The starting design was a 69-residue minibinder directed against a universal stress protein from Desulfosarcina.

Target sequence: MKIMVCFDNSPESITALREAAQLAKAFQGDVLVVTSVAGDQQYYPKLIEPYEENLKEAQDYMEKMGISCQIKIAYRDVDSNVGEGLAEFAKEENVDKIVVGIRNRSKLGKLFLGSKAQTLLLMAHCPVVGVKKDNSEAVAPS

Starting binder sequence: NDPNTEIPVFFTKDNPMSLEELKFLWKGRKFTVIALDPKTGKIYKLKIGKESEGEAYKKLEDFYKEVMN

Predicted structure:
């Protein structure tokens, strides 16, 4: 089982990373942590270095948990949104599950999917596991 | 297991979650499962909130049979 985690170092994506670790551990899966980046940025190493650093930290977390983990940057086409690029990358990488953070719970009593998660659901070739935290962490970071 | 974490899961009949995976992801949390039959366009939805473990597993089993039948 190959589990892809959509990661951008947001609080919800960190929660998704942890949930993917638990799923991989329970079902003896491998993890692929992926950050979506606009394709024109790949020619500017200083723009890419922070993404690589964050991905390395996520990989270190997974390896500390005893989970085999790869990290990759998914370069998306200029006319693709993040979710579309991630769905295409997941298919190319032949992943079995996608885990993604969901943040936008602004409407009371309603699950609100961000455009990334909504596009992933519509385009993904495999199941999509959303992960959402309560708004108790909605206080602005310092 | 944080009971305030909500786990929405989405799959199609062609590429389903397993029942064991659904039970694992639930584990006492708010849980929504949406399944799509791409051949008919039928949407199946299950929400688990206040159920006991036995009730929740029974609901998941019945839902899975309905979707995958």
């Amino acid at each position: 089982m190959k589990i892809m985690v959509c990661f951008d170092n947001s609080p919800e994506s960190i929660t998704a990373l942890r949930e993917a670790a638990q799923l991989a551990k329970a079902f003896q899966g491998d993890v692929l942590v992926v950050t979506s980046v606009a394709g024109d940025q790949q020619y500017y190493p200083k723009l890419i270095e922070p993404y690589e650093e964050n991905l390395k930290e996520a990989q270190d977390y997974m390896e500390k948990m005893g989970i085999s983990c790869q990290i990759k940057i998914a370069y998306r086409d200029v006319d693709s949104n993040v979710g579309e690029g991630l769905a295409e990358f997941a298919k190319e990488e032949n992943v079995d599950k996608i885990v993604v953070g969901i943040r936008n719970r602004s409407k009371l009593g309603k699950l609100f999917l961000g455009s990334k998660a909504q596009t992933l659901l519509l385009m993904a070739h495999c199941p999509v596991v959303g992960v959402k935290k309560d708004n108790s962490e909605a206080v602005a970071p310092s | 297991n944080d009971p305030n974490t909500e786990i929405p899961v989405f799959f199609t009949k062609d590429n389903p979650m397993s029942l064991e995976e659904l039970k694992f992801l639930w584990k006492g949390r708010k849980f929504t499962v949406i399944a799509l039959d791409p051949k008919t366009g039928k949407i199946y939805k299950l929400k688990i909130g206040k159920e006991s473990e036995g009730e929740a597993y029974k609901k998941l089993e019945d839902f899975y049979k309905e979707v995958m039948n």

All structures and outcomes here came from computational prediction, not from an assay.

The binder's first strand lay along a target strand, with backbone hydrogen bonds from binder E6, P8 and F10 to target K132, G130 and V128. Its first helix set F24 against target Q22, L23, A26 and F27, and L25 against target V129. Binder E6, E21 and R29 formed salt bridges with target K132, K97 and E19, respectively. Each mutant was made from, and compared with, the best design so far, called the baseline.

The first mutant combined I7F and F10I in the binder's pairing strand, where I7 had touched target V131 and F10 had rested on target L113 and L121. Predicted affinity moved downward. I10 kept those partners and F7 added target E19 and V129, but binder E6 lost its backbone bond. Extra contacts were evidently no guarantee of a better fit, though neither mutation could be blamed alone.

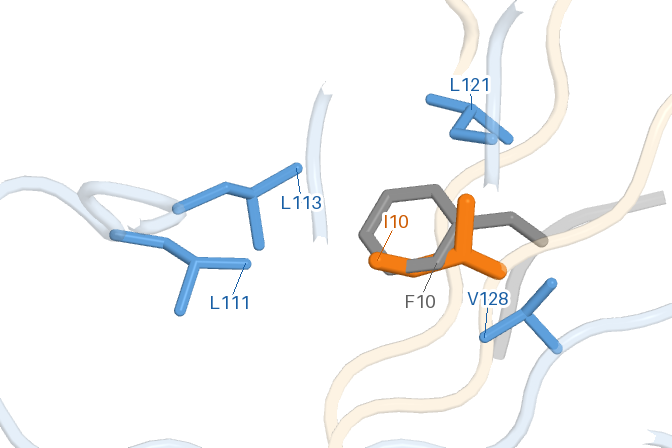
F10I beside target L111, L113, L121 and V128, with the old side chain in gray, the new one in orange and target residues in blue. These views use one predicted model apiece and draw its polar contacts as dashes; some don't hold up in repeat predictions, and the text doesn't count them.

F10H and R29Q altered the same phenylalanine and the loop arginine that paired with target E19. Checked in silico, the mutant looked like a downgrade. H10 kept target L121 but lost L113, and Q29 found no steady partner. A more polar ring on a hydrophobic patch, the missing salt bridge, or both could have been responsible.

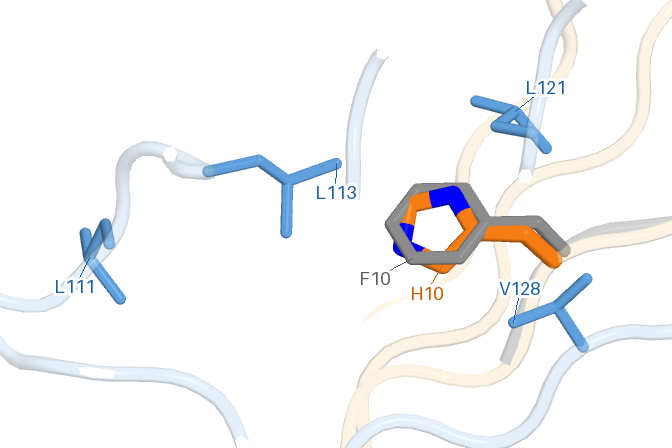
F10H with target L111, L113, L121 and V128.

L25Y replaced the helix leucine that touched target V129. Versus the baseline, this mutant was predicted to be a far weaker binder. Y25 reached target L23 as well, but binder F11 lost target P127 and binder F24 lost target Q22. The ring was probably too bulky, disturbing the packing around it.

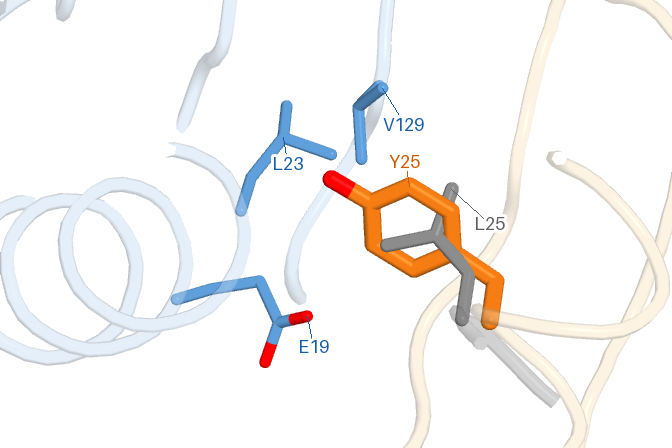
L25Y with target E19, L23 and V129.

I7M changed the strand residue lying against target V131. The mutant was predicted to outbind the baseline. M7 touched target V129 instead, while binder E6 lost its backbone bond and binder F10 lost target L113. A flexible side chain may have settled more easily here, but the contacts did not explain the gain. I7M was carried forward.

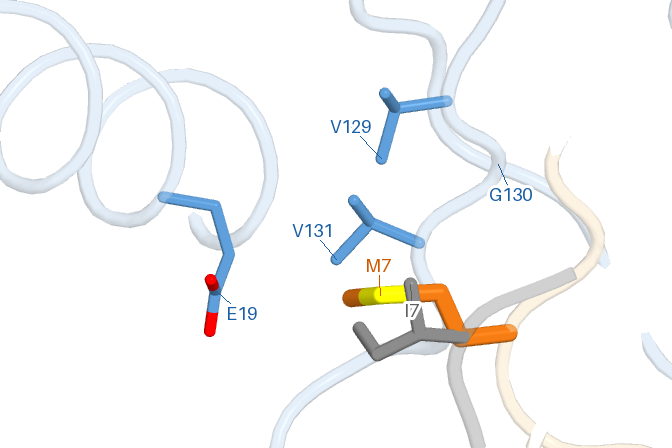
I7M with target E19, V129, G130 and V131.

E6H removed the glutamate that paired with target K132, while I34V shortened a second-strand residue with no steady target contact. Computed affinity fell. H6 lay against target L111 and K132 without a salt bridge, and V34 remained out of contact. The lost charge pair was a plausible cause, although an effect of V34 on the binder's fold could not be excluded.

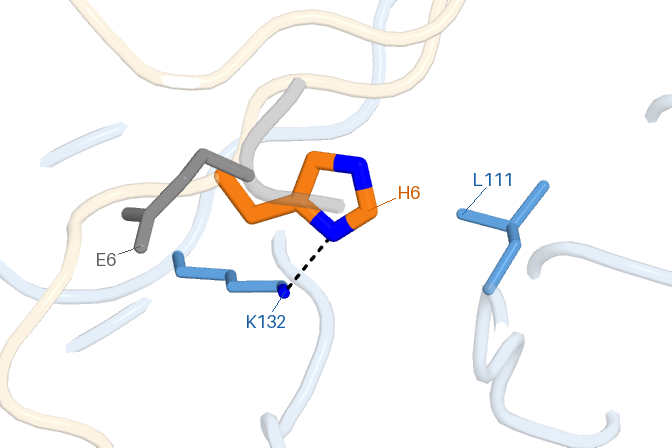
E6H with target L111 and K132.

E21Y and L25W both fell in the binder's first helix, where E21 had touched target F27 and paired with K97, and L25 had met target V129. In silico, this looked like a large downgrade. Y21 spread over target M1, L23, F27 and K97, and W25 over E19, L23 and V129, but the salt bridge vanished and the binder shifted. Crowding at position 25 would fit the earlier tyrosine result.

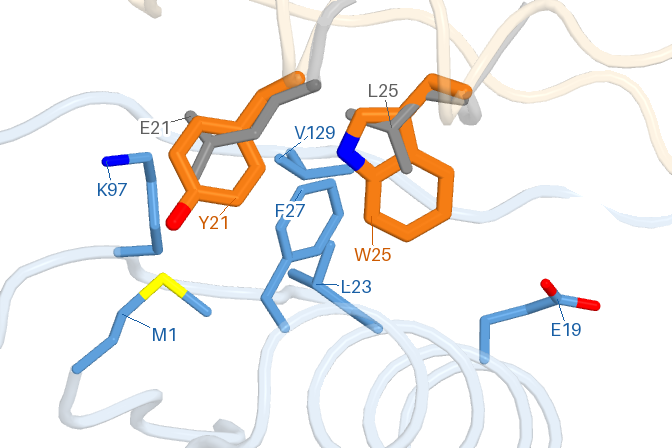
E21Y and L25W with target M1, E19, L23, F27, K97 and V129.

V9A trimmed a strand residue touching target V129, and F24R replaced the ring lying across target Q22, L23, A26 and F27. Against the baseline, the mutant was expected to bind far more weakly. A9 only grazed target V128, R24 kept only target F27, and the binder moved. Thinner packing and a charge on a largely nonpolar surface may both have contributed.

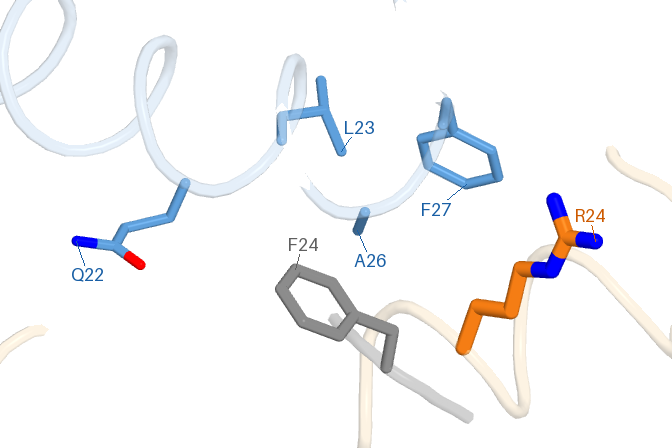
F24R with target Q22, L23, A26 and F27.

L25F exchanged the leucine on target V129 for an aromatic residue with no hydroxyl. The mutant was predicted to underperform the baseline by a wide margin. Like tyrosine, F25 touched target L23 and V129. Their shared outcome suggested that ring size or shape, more than polarity, was the difficulty.

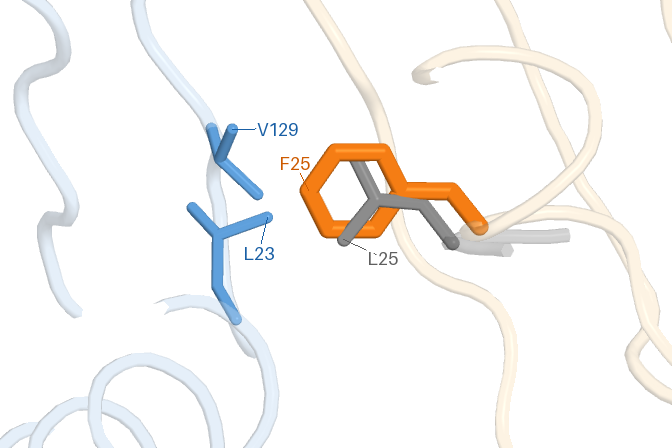
L25F with target L23 and V129.

F10N and N15Y changed the ring on target L121 and a loop asparagine that touched target C126 and hydrogen-bonded to the backbone of H125. Modelled affinity declined. N10 retained its backbone bond and the L121 contact, Y15 leaned on H125 without a hydrogen bond, and the binder shifted. Either reduced hydrophobic cover or the lost loop bond could have mattered.

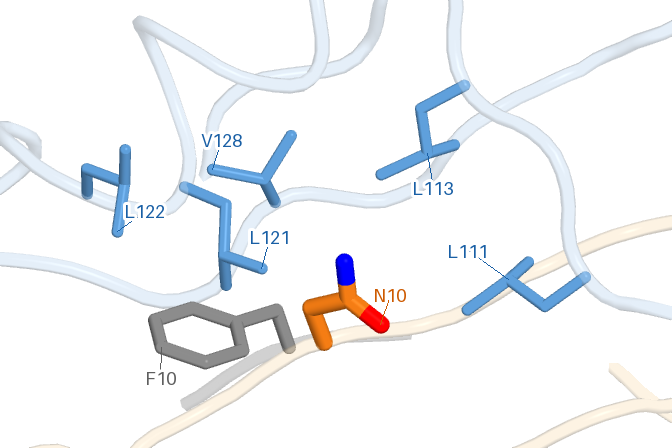
F10N with target L111, L113, L121, L122 and V128.

P8S replaced the strand proline, which touched target I102 and G130, while F24L reduced the ring spanning target Q22, L23, A26 and F27. The calculation made this an upgrade. S8 kept only the backbone bond to G130, and L24 touched only F27. However, the binder shifted, and its N4 and E6 gained backbone bonds to target D134 and K132. Proline lacks an amide hydrogen and constrains the backbone, so its removal may have let the strands pair further. Both mutations entered the baseline.

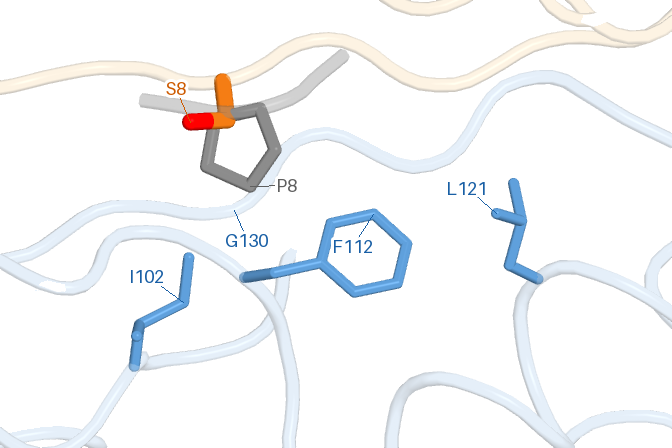
P8S with target I102, F112, L121 and G130.

M7I and L24F restored two original residues, at positions then touching target V129 and V131, and target F27, respectively. Versus the baseline, this mutant was predicted to be the stronger binder. I7 met target E19 and V131, F24 regained target Q22, L23 and A26, and binder K27 hydrogen-bonded to Q22. Fuller coverage of the target helix probably helped, though the two effects were not separated. Both reversions were kept.

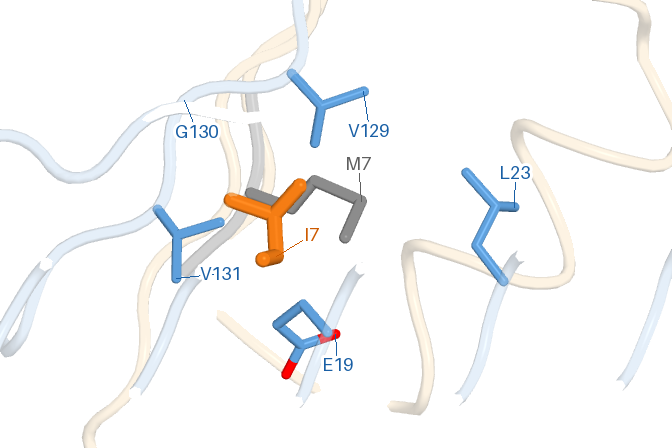
M7I with target E19, L23, V129, G130 and V131.

N4D and S8I changed residues that made backbone bonds to target D134 and G130. The mutant was predicted to match the baseline. D4 only brushed target K132, K133 and D134, whereas I8 preserved the G130 bond. Serine and isoleucine differ greatly, so position 8 seemed to depend more on its backbone than on its side chain. The baseline stood.

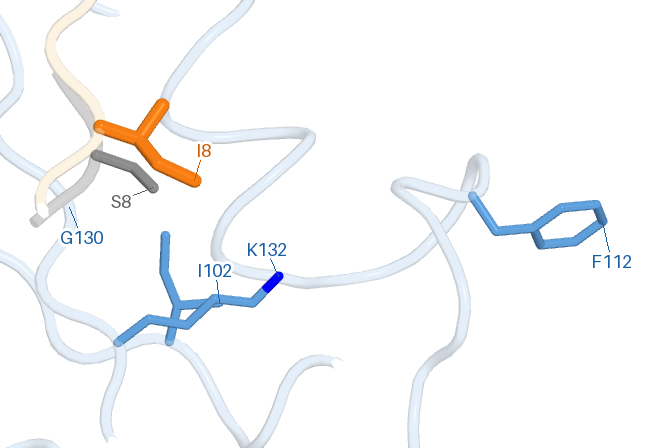
S8I with target I102, F112, G130 and K132.

F10Y added a hydroxyl to the ring on target L121, and L25A shortened the leucine touching target L23 and V129. Predicted affinity stayed about level, leaving the baseline in place. Y10 kept the phenylalanine's contacts. A25 had no steady partner, but binder M17 now reached V129, perhaps compensating. Position 25 appeared to tolerate shrinking better than enlargement.

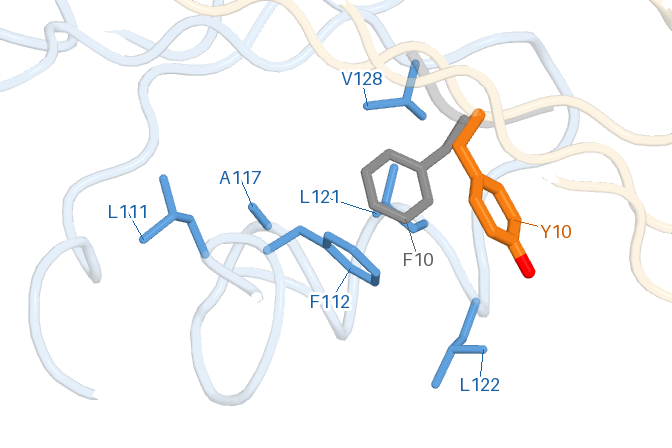
F10Y with target L111, F112, A117, L121, L122 and V128.

N4F and F11V altered the loop residue bonded to target D134 and the strand ring resting on target P127. Checked in silico, the pair looked like a downgrade. F4 kept the backbone bond and V11 still touched P127, so the contacts offered no clear explanation.

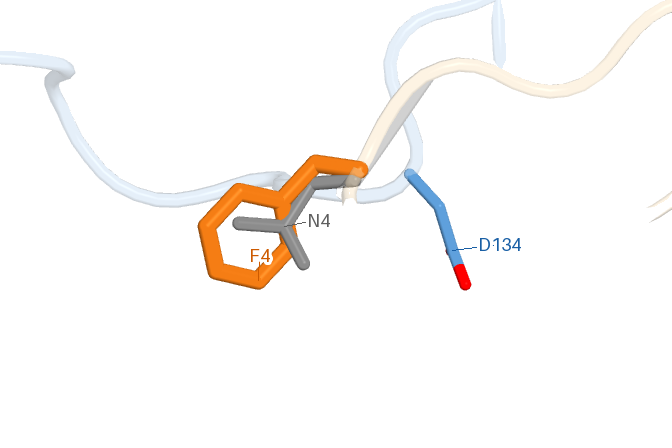
N4F with target D134.

I7N, at the isoleucine touching target E19 and V131, was also paired with F11V, opposite target P127. This mutant was expected to bind more weakly than the baseline. N7 hydrogen-bonded to E19 but gave up V131, and V11 stayed on P127. The polar bond may not have repaid the lost packing, although F11V, common to both weakened mutants, was also suspect.

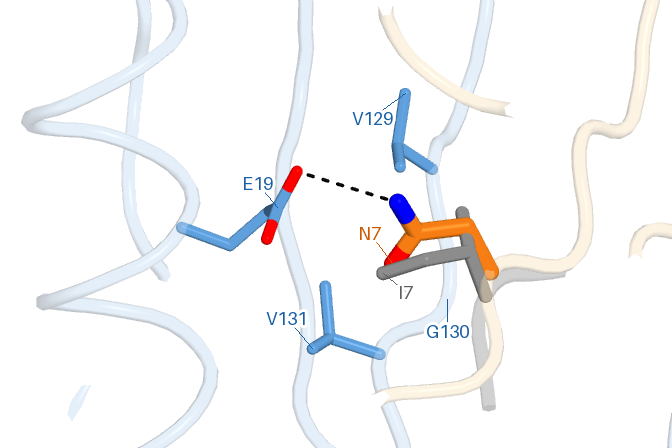
I7N with target E19, V129, G130 and V131.

T5Q changed a strand residue that grazed target T15, E19, V131 and K132, and F10M replaced the ring on target L121. The mutant roughly matched the baseline in the model and was not adopted. Q5 remained peripheral, while M10 touched target F112, A117, L121 and V128. Binder N4 lost its backbone bond, so gains and losses may have cancelled.

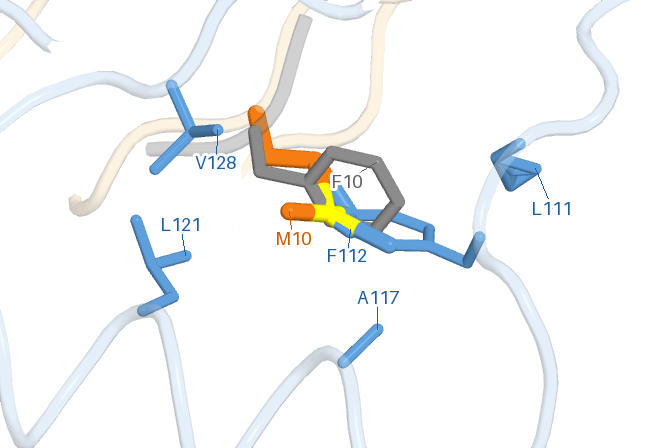
F10M with target L111, F112, A117, L121 and V128.

I43F enlarged a residue in the binder's third strand that had no steady target contact. Computed affinity barely moved, and the baseline stood. F43 found no steady partner either, which probably explained the indifference.

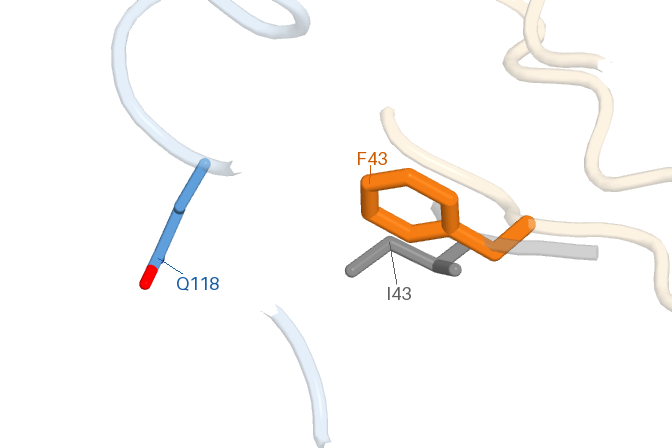
I43F with target Q118.

F11M replaced the ring on target P127 with a flexible chain. In silico, it looked like an even trade and was not kept. M11 still touched P127, suggesting that a sizeable nonpolar side chain sufficed without being aromatic.

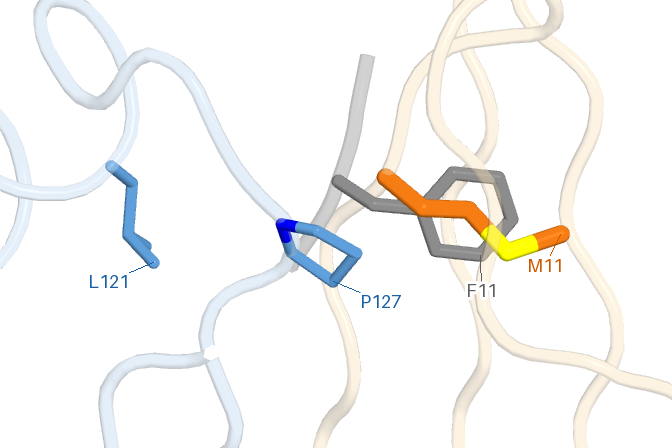
F11M with target L121 and P127.

The best design overall was the baseline established by M7I and L24F.

Final binder sequence: NDPNTEISVFFTKDNPMSLEELKFLWKGRKFTVIALDPKTGKIYKLKIGKESEGEAYKKLEDFYKEVMN

It had a confidently modelled interface and was predicted to bind far better than the starting design. Because positions 7 and 24 had reverted, the only net mutation was P8S, which therefore accounted for that difference. The strand pairing now extended to target D134, and binder D2, K27 and K30 had added salt bridges to target K133, E19 and D134, respectively.

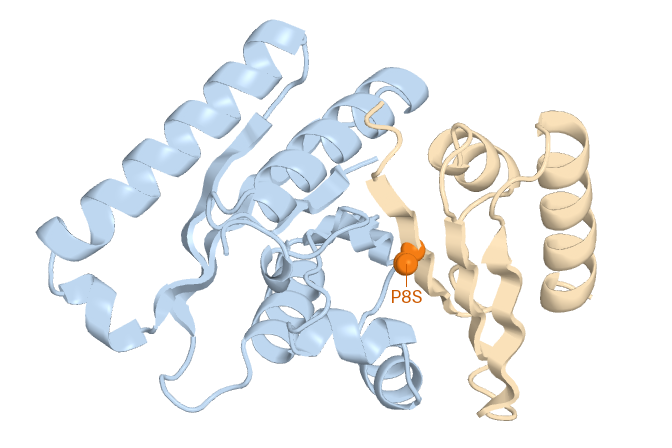
The final complex, with the target in pale blue, the binder in pale orange and the side chain that differs from the start as orange spheres.

For this target, the predictions favored a continuous binder strand pairing with target V128, G130, K132 and D134, with serine rather than proline at binder position 8 and isoleucine apparently tolerated there. They favored nonpolar side chains along that strand: isoleucine or methionine at 7 near target V129 and V131, phenylalanine, tyrosine or methionine at 10 on target L121, and phenylalanine or methionine at 11 on target P127. In the binder's helix, they favored phenylalanine at 24 across the target helix, and leucine or possibly alanine at 25.

The clearest thing to avoid was an aromatic ring at binder position 25. Evidence from paired mutations also argued, less firmly, against asparagine at 7, histidine, asparagine or isoleucine at 10, valine at 11 and arginine at 24. On the same evidence, the predictions favored keeping binder V9, the N15 hydrogen bond, and the salt bridges from binder E6, E21 and R29 to target K132, K97 and E19.